# Editing a nanobody against a Ner DNA-binding protein

The target is a Ner winged helix-turn-helix DNA-binding domain-containing protein from Acetobacteraceae.

Target sequence: MSESSNPRQPSRKLTEHEAVIIINRIKGREFQNRIAADFDVNPGRISDIKMGRLYPHLPRPPHWTWPKKTD

Starting nanobody (VHH), numbered sequentially along the chain: QVQLVESGGGLVQAGGSLRLSCAASGFTGRIEFNGWYRQAPGKQRELVAAIVENGFTYYADFVKGRFTISRGNAKNTVYLQMNSLSVEDTAVYYCATDERGGRRYSGTLYWGQGTQVTVSS

In silico complex, binder last:
Amino acid sequence: MSESSNPRQPSRKLTEHEAVIIINRIKGREFQNRIAADFDVNPGRISDIKMGRLYPHLPRPPHWTWPKKTD
Amino acid sequence: QVQLVESGGGLVQAGGSLRLSCAASGFTGRIEFNGWYRQAPGKQRELVAAIVENGFTYYADFVKGRFTISRGNAKNTVYLQMNSLSVEDTAVYYCATDERGGRRYSGTLYWGQGTQVTVSS
Repeated sequence: MSESSNPRQPSRKLTEHEAVIIINRIKGREFQNRIAADFDVNPGRISDIKMGRLYPHLPRPPHWTWPKKTD
Repeated sequence: QVQLVESGGGLVQAGGSLRLSCAASGFTGRIEFNGWYRQAPGKQRELVAAIVENGFTYYADFVKGRFTISRGNAKNTVYLQMNSLSVEDTAVYYCATDERGGRRYSGTLYWGQGTQVTVSS
């Protein structure tokens, strides 16, 4: 069986307006993998938006973020 | 295809108010995002306020309660009520729309032509 190996493709950059949409869809209880498919990005990019690693100034429910760990 | 027409700009004294309108037509899918942006001379275009399909709103920090974004009943018109205007609000204001209906790879916004807002002291 011939394998068509396809390396992990780089995801495109999400814009600020897309981050606003994504936050609302997560608040609306949509699954993150579905959102990632709709925006054609890796699910890690959706997680970055959810957790405030990208666009941290946008409001999010407080319970989405993990407690900060100190050294 | 989506066409956006802004109106309501003009010259206003500091402390005054303006209401901007954006009429959208030609969309074939669901409008997921309506935003107002502004661009002052020599500056980058910046997001002022946004309303998303489910009614959630966003306001930039510099707005601080002075502006209100809303939709008309027909959902093809978006308004920006601007109160307590100052000279720093002078810019061209653009409405922008993201439509989900065939796009798979970009965060492309459709833009209007802009409406000038000039605040005199």

Every structure and outcome here is a computed prediction, and none comes from a measurement.

1. Q: With the starting nanobody as the reference, what do V52L in CDR2 and Y105L in CDR3 do? A: The modelled interface improves. Binder L52 keeps valine's contacts with target I21 and N24 and also reaches V20, so the longer side chain plausibly covers this helix's hydrophobic face better. Position 105 gives up a backbone hydrogen bond to target R12 and only grazes D38. Elsewhere, binder E32 settles against target I21 and forms a salt bridge with R25. Neither edit can be credited alone, and both enter the new reference.

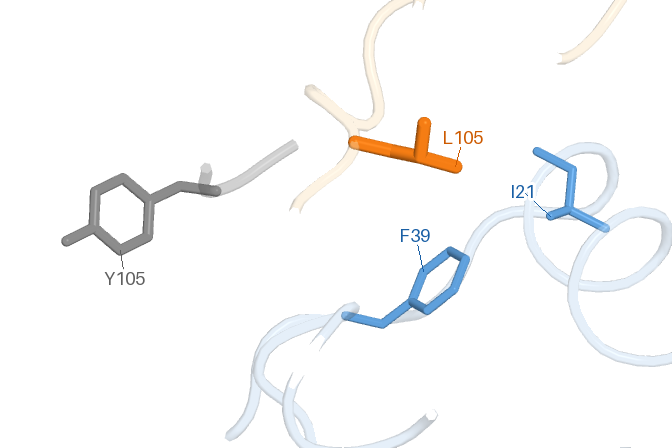
Y105L near target I21 and F39, with the old binder laid onto the new pose, the old side chain gray, the new one orange and target residues blue. These views use one predicted model apiece and draw its polar contacts as dashes; the text goes by what most predictions agree on, which may be fewer bonds.

2. Q: What happens with R30I in CDR1 and Y58V in CDR2? A: The result is a better predicted binder. Binder position 30 has no lasting target contact before or after. The compact V58 keeps target P59 and trades L58 for V20, joining binder L52 on the hydrophobic patch. Binder R103 gains a backbone hydrogen bond to target R25 and a salt bridge with E30. Target R25 loses its salt bridge with binder E32, but also its closeness to the like-charged binder R100. The benefit may therefore be partly indirect. Both edits are carried forward.

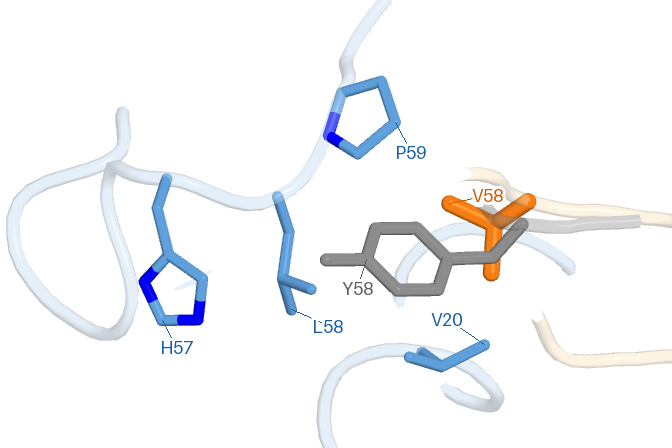
Y58V with target V20, H57, L58 and P59.

3. Q: How does E32D in CDR1 fare? A: The modelled interface deteriorates sharply. Glutamate rests against target I21, whereas aspartate hardly reaches it. The charge is the same and the side chain is just one methylene shorter, which suggests that reach and nonpolar contact matter here. The reference keeps E32.

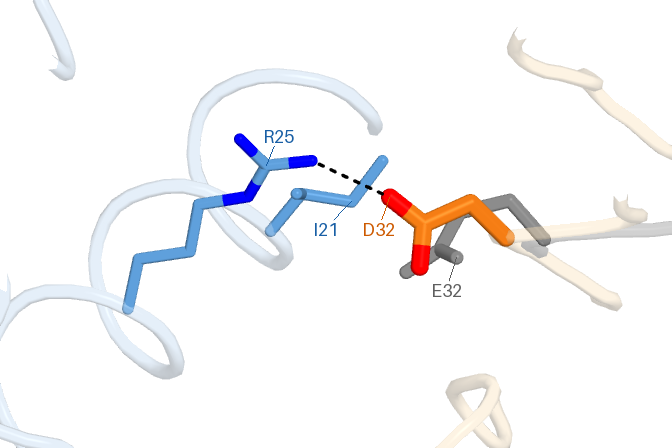
E32D beside target I21 and R25.

4. Q: What comes of pairing D98T with L109Y in CDR3? A: This is a much poorer predicted binder, and it is dropped. In the reference, binder D98 hydrogen-bonds to target H17, and both D98 and L109 lie against that histidine. The variant cannot be placed reliably on the target, so there are no new contacts to read. Losing the carboxylate, crowding the histidine with tyrosine, or both could be responsible.

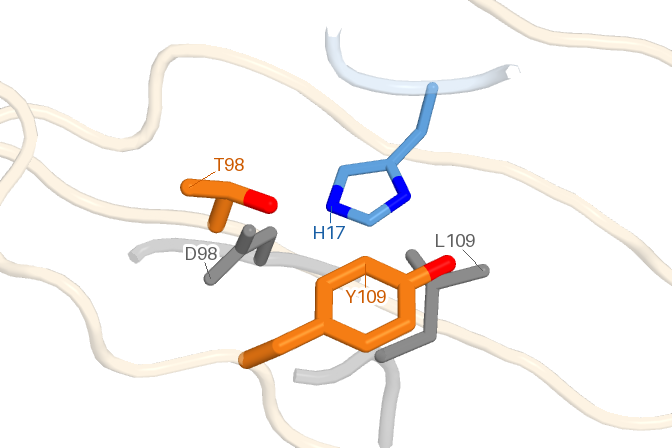
D98T and L109Y around target H17.

5. Q: What if E32D is combined with R103K in CDR3? A: The modelled interface deteriorates greatly, and the reference stands. Binder D32 again only brushes target I21. Binder R103 has salt bridges with target E30 and D38 and a backbone hydrogen bond to R25; lysine loses these and sits near the positive target R34. Since E32D causes a large setback alone, this trial says little about lysine's share.

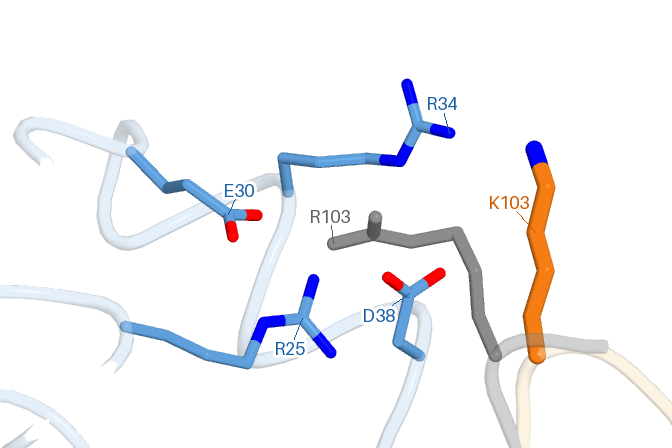
R103K among target R25, E30, R34 and D38.

6. Q: What do F33L in CDR1 and R103E do together? A: They give a far poorer predicted binder. Binder F33 spans target H17, V20 and I21, but leucine misses H17, and E103 finds no steady partner. The pose shifts: binder F56 leaves target N24 and K27, and binder D98 leans on target I21 instead of H17. New links from binder E32 to target R25 and binder Y37 to target H17 apparently fail to compensate. Neither edit is kept.

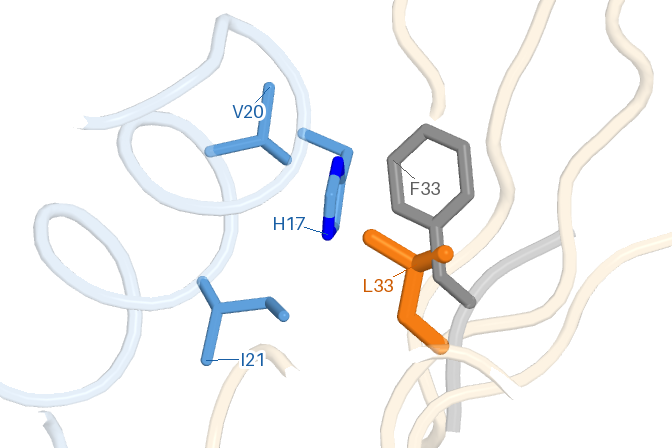
F33L with target H17, V20 and I21.

7. Q: What is the effect of R103G alone? A: The modelled interface deteriorates. Glycine has no side chain to reach the acidic target residues E30 and D38, and the backbone hydrogen bond to target R25 also disappears. Lost charge pairing is a likely cause, perhaps along with a floppier loop. The reference retains arginine.

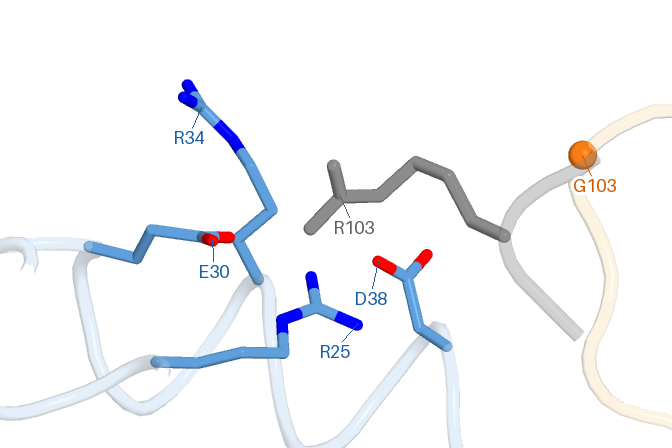
R103G with target R25, E30, R34 and D38.

8. Q: And R103E alone? A: It makes a poorer predicted binder and is set aside. Glutamate cannot replace arginine's salt bridges to target E30 and D38, and it forms no stable contact with the nearby target arginines either. The setback is smaller than in trial 6, suggesting that F33L adds to the damage there.

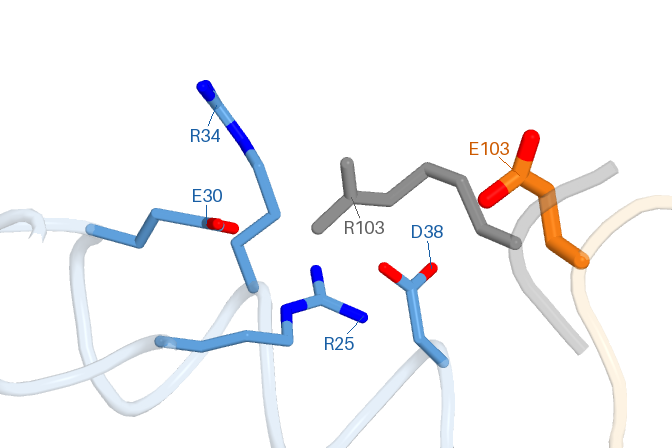
R103E with target R25, E30, R34 and D38.

9. Q: How does the design respond to F56D in CDR2 plus L109Y? A: The modelled interface deteriorates severely, and both edits are discarded. In the reference, binder F56 lies along target N24 and K27, while binder L109 touches target H17. The variant has no dependable pose, so contacts cannot apportion the loss. L109Y is shared with trial 4, which makes it a suspect.

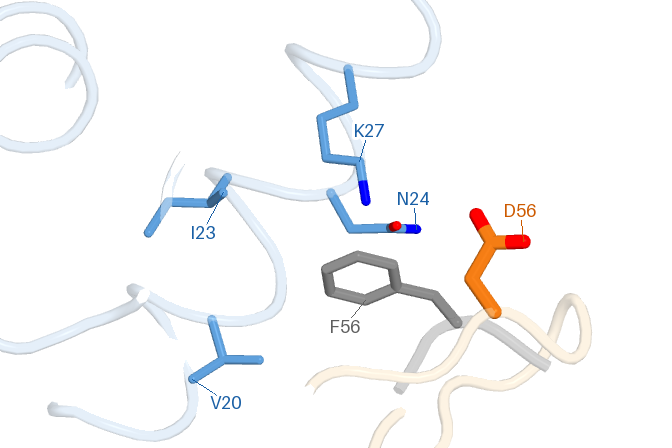
F56D near target V20, I23, N24 and K27.

10. Q: What about the neighbouring CDR3 edits R103H and R104N? A: A much poorer predicted binder results. Histidine, shorter and mostly neutral, holds none of R103's contacts. Asparagine loses R104's faint touches with target A37, D38 and D40, and binder L105 loses a contact it has by now made with target I21. Removing positive charge beside acidic target residues plausibly loosens the loop. The reference is unchanged.

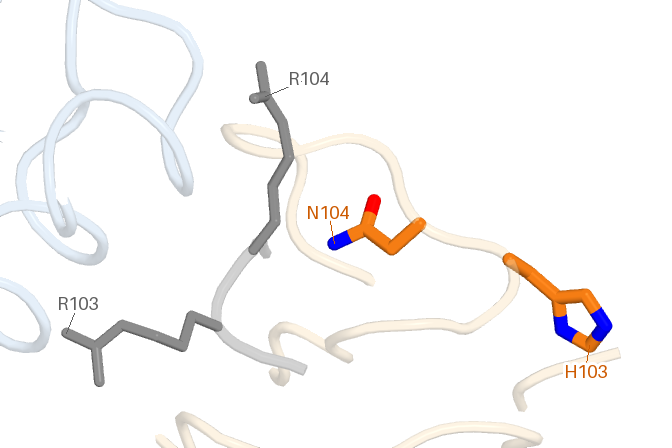
R103H and R104N, with the old binder laid onto the new pose and no target residue close enough to draw.

11. Q: What follows from N54F in CDR2 together with D98L? A: The modelled interface deteriorates markedly. Binder N54 skims target N24, while phenylalanine makes no lasting contact. L98 loses aspartate's hydrogen bond and packing with target H17 and merely grazes I21. Binder E32 regains its salt bridge with target R25, but the pair is still rejected. Depriving the histidine of a polar partner is a reasonable explanation, though N54F may contribute.

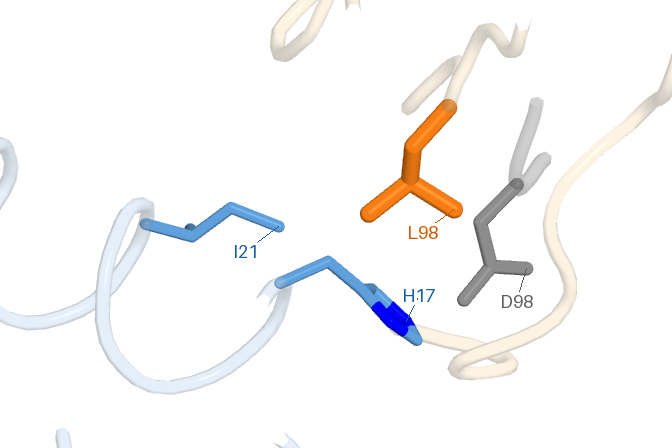
D98L beside target H17 and I21.

12. Q: How do F33W and R103K fare as a pair? A: The variant is a far poorer predicted binder and is not kept. Tryptophan covers target H17, V20 and I21 just as phenylalanine does, so the contacts reveal no fault at binder position 33. K103 still touches target D38 but lacks arginine's salt bridges and backbone hydrogen bond.

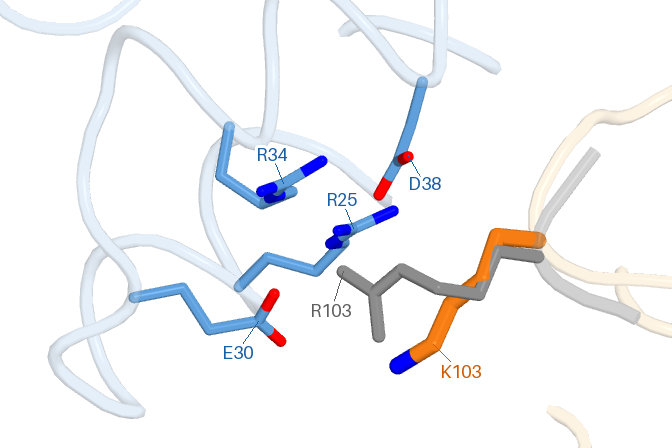
R103K alongside target R25, E30, R34 and D38.

13. Q: What do D98S and L109E bring? A: The modelled interface deteriorates steeply. S98 lets go of target H17 and only brushes I21. E109 keeps leucine's contact with target H17, adds T15 and hydrogen-bonds to both, but puts a negative charge near target E18. Binder R103 also loses its links to target R25 and E30, and binder L105 leaves target I21. The new hydrogen bonds seem not to offset the wider disturbance of CDR3, and the reference stays.

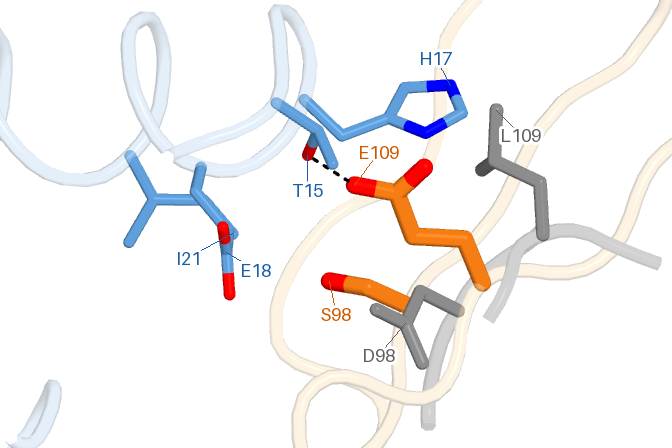
D98S and L109E with target T15, H17, E18 and I21.

14. Q: What does R103K do by itself? A: It yields a poorer predicted binder, so arginine remains. Lysine sits near the positive target residues R25 and R34 without bridging to E30 or D38. Charge alone appears insufficient, and arginine's longer reach and broad guanidinium group probably suit this mixed patch. The loss is milder than in trial 12, implying that F33W carries a cost there.

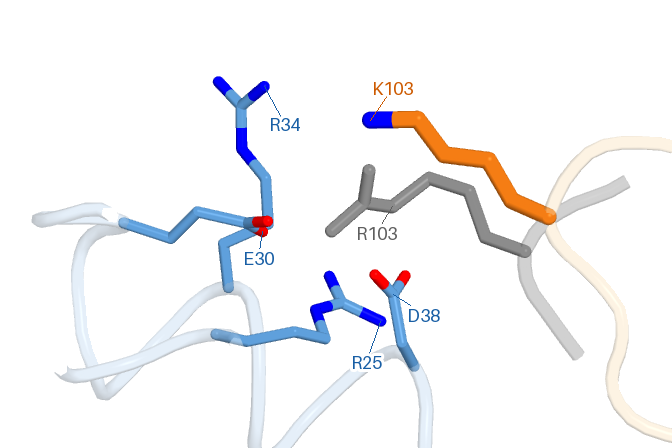
R103K near target R25, E30, R34 and D38.

15. Q: What happens with F56E? A: The modelled interface is about as good as before. Glutamate maintains contact with target N24 and replaces packing against K27 with a salt bridge. Binder L105 picks up target E18, while binder R100 and R104 approach the like-charged target R25 and R12, respectively. These gains and costs may cancel. An aromatic ring seems optional here, though the reference keeps F56.

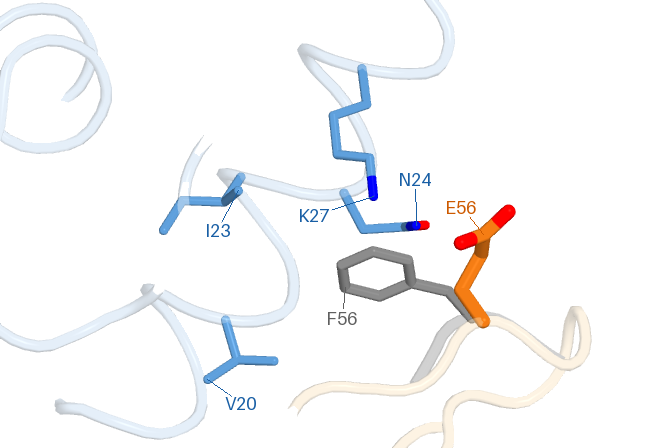
F56E near target V20, I23, N24 and K27.

16. Q: How does G101Y in CDR3 fare? A: The modelled interface improves, and Y101 joins the reference. Neither glycine nor tyrosine touches the target steadily, so direct contacts do not explain the gain. Nearby, binder R103 now rests against target R34. Replacing a flexible glycine may favor a useful loop shape, but that is an inference.

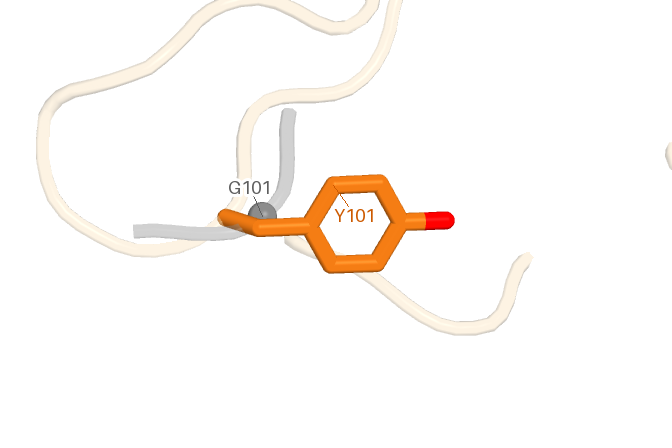
G101Y, with no target residue close enough to draw.

17. Q: What is the effect of E32F with L109Y? A: The pair makes a much poorer predicted binder and is discarded. In the reference, binder E32 meets target I21 and binder L109 meets target H17; with aromatic rings at both positions, no trustworthy pose emerges. Every variant containing L109Y behaves this way, hinting that tyrosine fits badly there, although it is never tested alone.

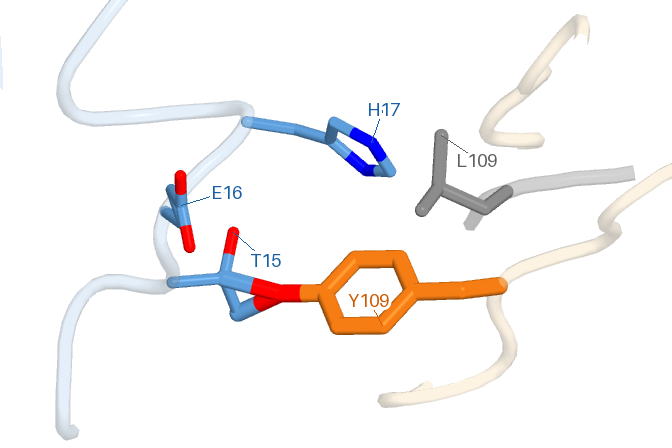
L109Y with target T15, E16 and H17.

The best design overall carries R30I, V52L, Y58V, G101Y and Y105L. It is a far better predicted binder than the starting nanobody, and its interface is modelled with confidence.

Final sequence: QVQLVESGGGLVQAGGSLRLSCAASGFTGIIEFNGWYRQAPGKQRELVAAILENGFTVYADFVKGRFTISRGNAKNTVYLQMNSLSVEDTAVYYCATDERYGRRLSGTLYWGQGTQVTVSS

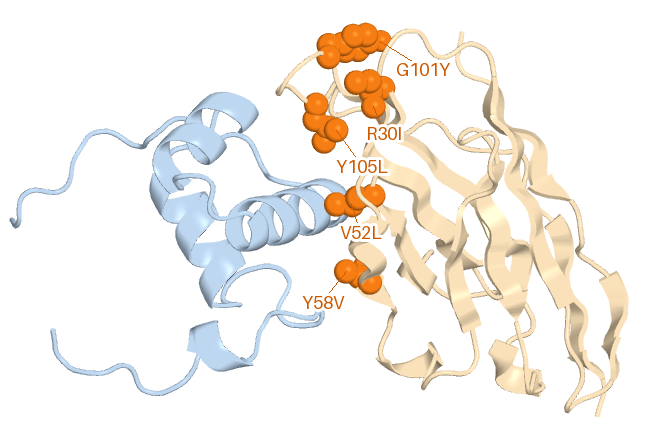
The whole final complex, with the target pale blue, the binder pale orange and side chains that differ from the start as orange spheres.

So what does this target want from a binder? The predictions favor close nonpolar cover over target V20 and I21, supplied by binder F33, L52, V58 and the stem of E32, with L105 spanning target I21 and F39. At target H17, they favor a hydrogen-bonding aspartate at binder position 98 alongside leucine at 109, while framework L47 lies against target E16. For the charged patch around target E30 and D38, they prefer arginine at binder position 103 to lysine, glutamate or glycine.

Around target N24 and K27, binder N54 supplies a hydrogen bond, and position 56 accepts either phenylalanine for packing or glutamate for a salt bridge. Tyrosine is favored over glycine at binder position 101, even without a steady contact.

The predictions argue against shortening binder E32 or replacing R103. On the less direct evidence of paired edits, they also disfavor resizing F33, removing the D98 carboxylate, and putting tyrosine or glutamate at 109. Even swaps that preserve charge can lower predicted binding here, so length and shape deserve as much attention as charge.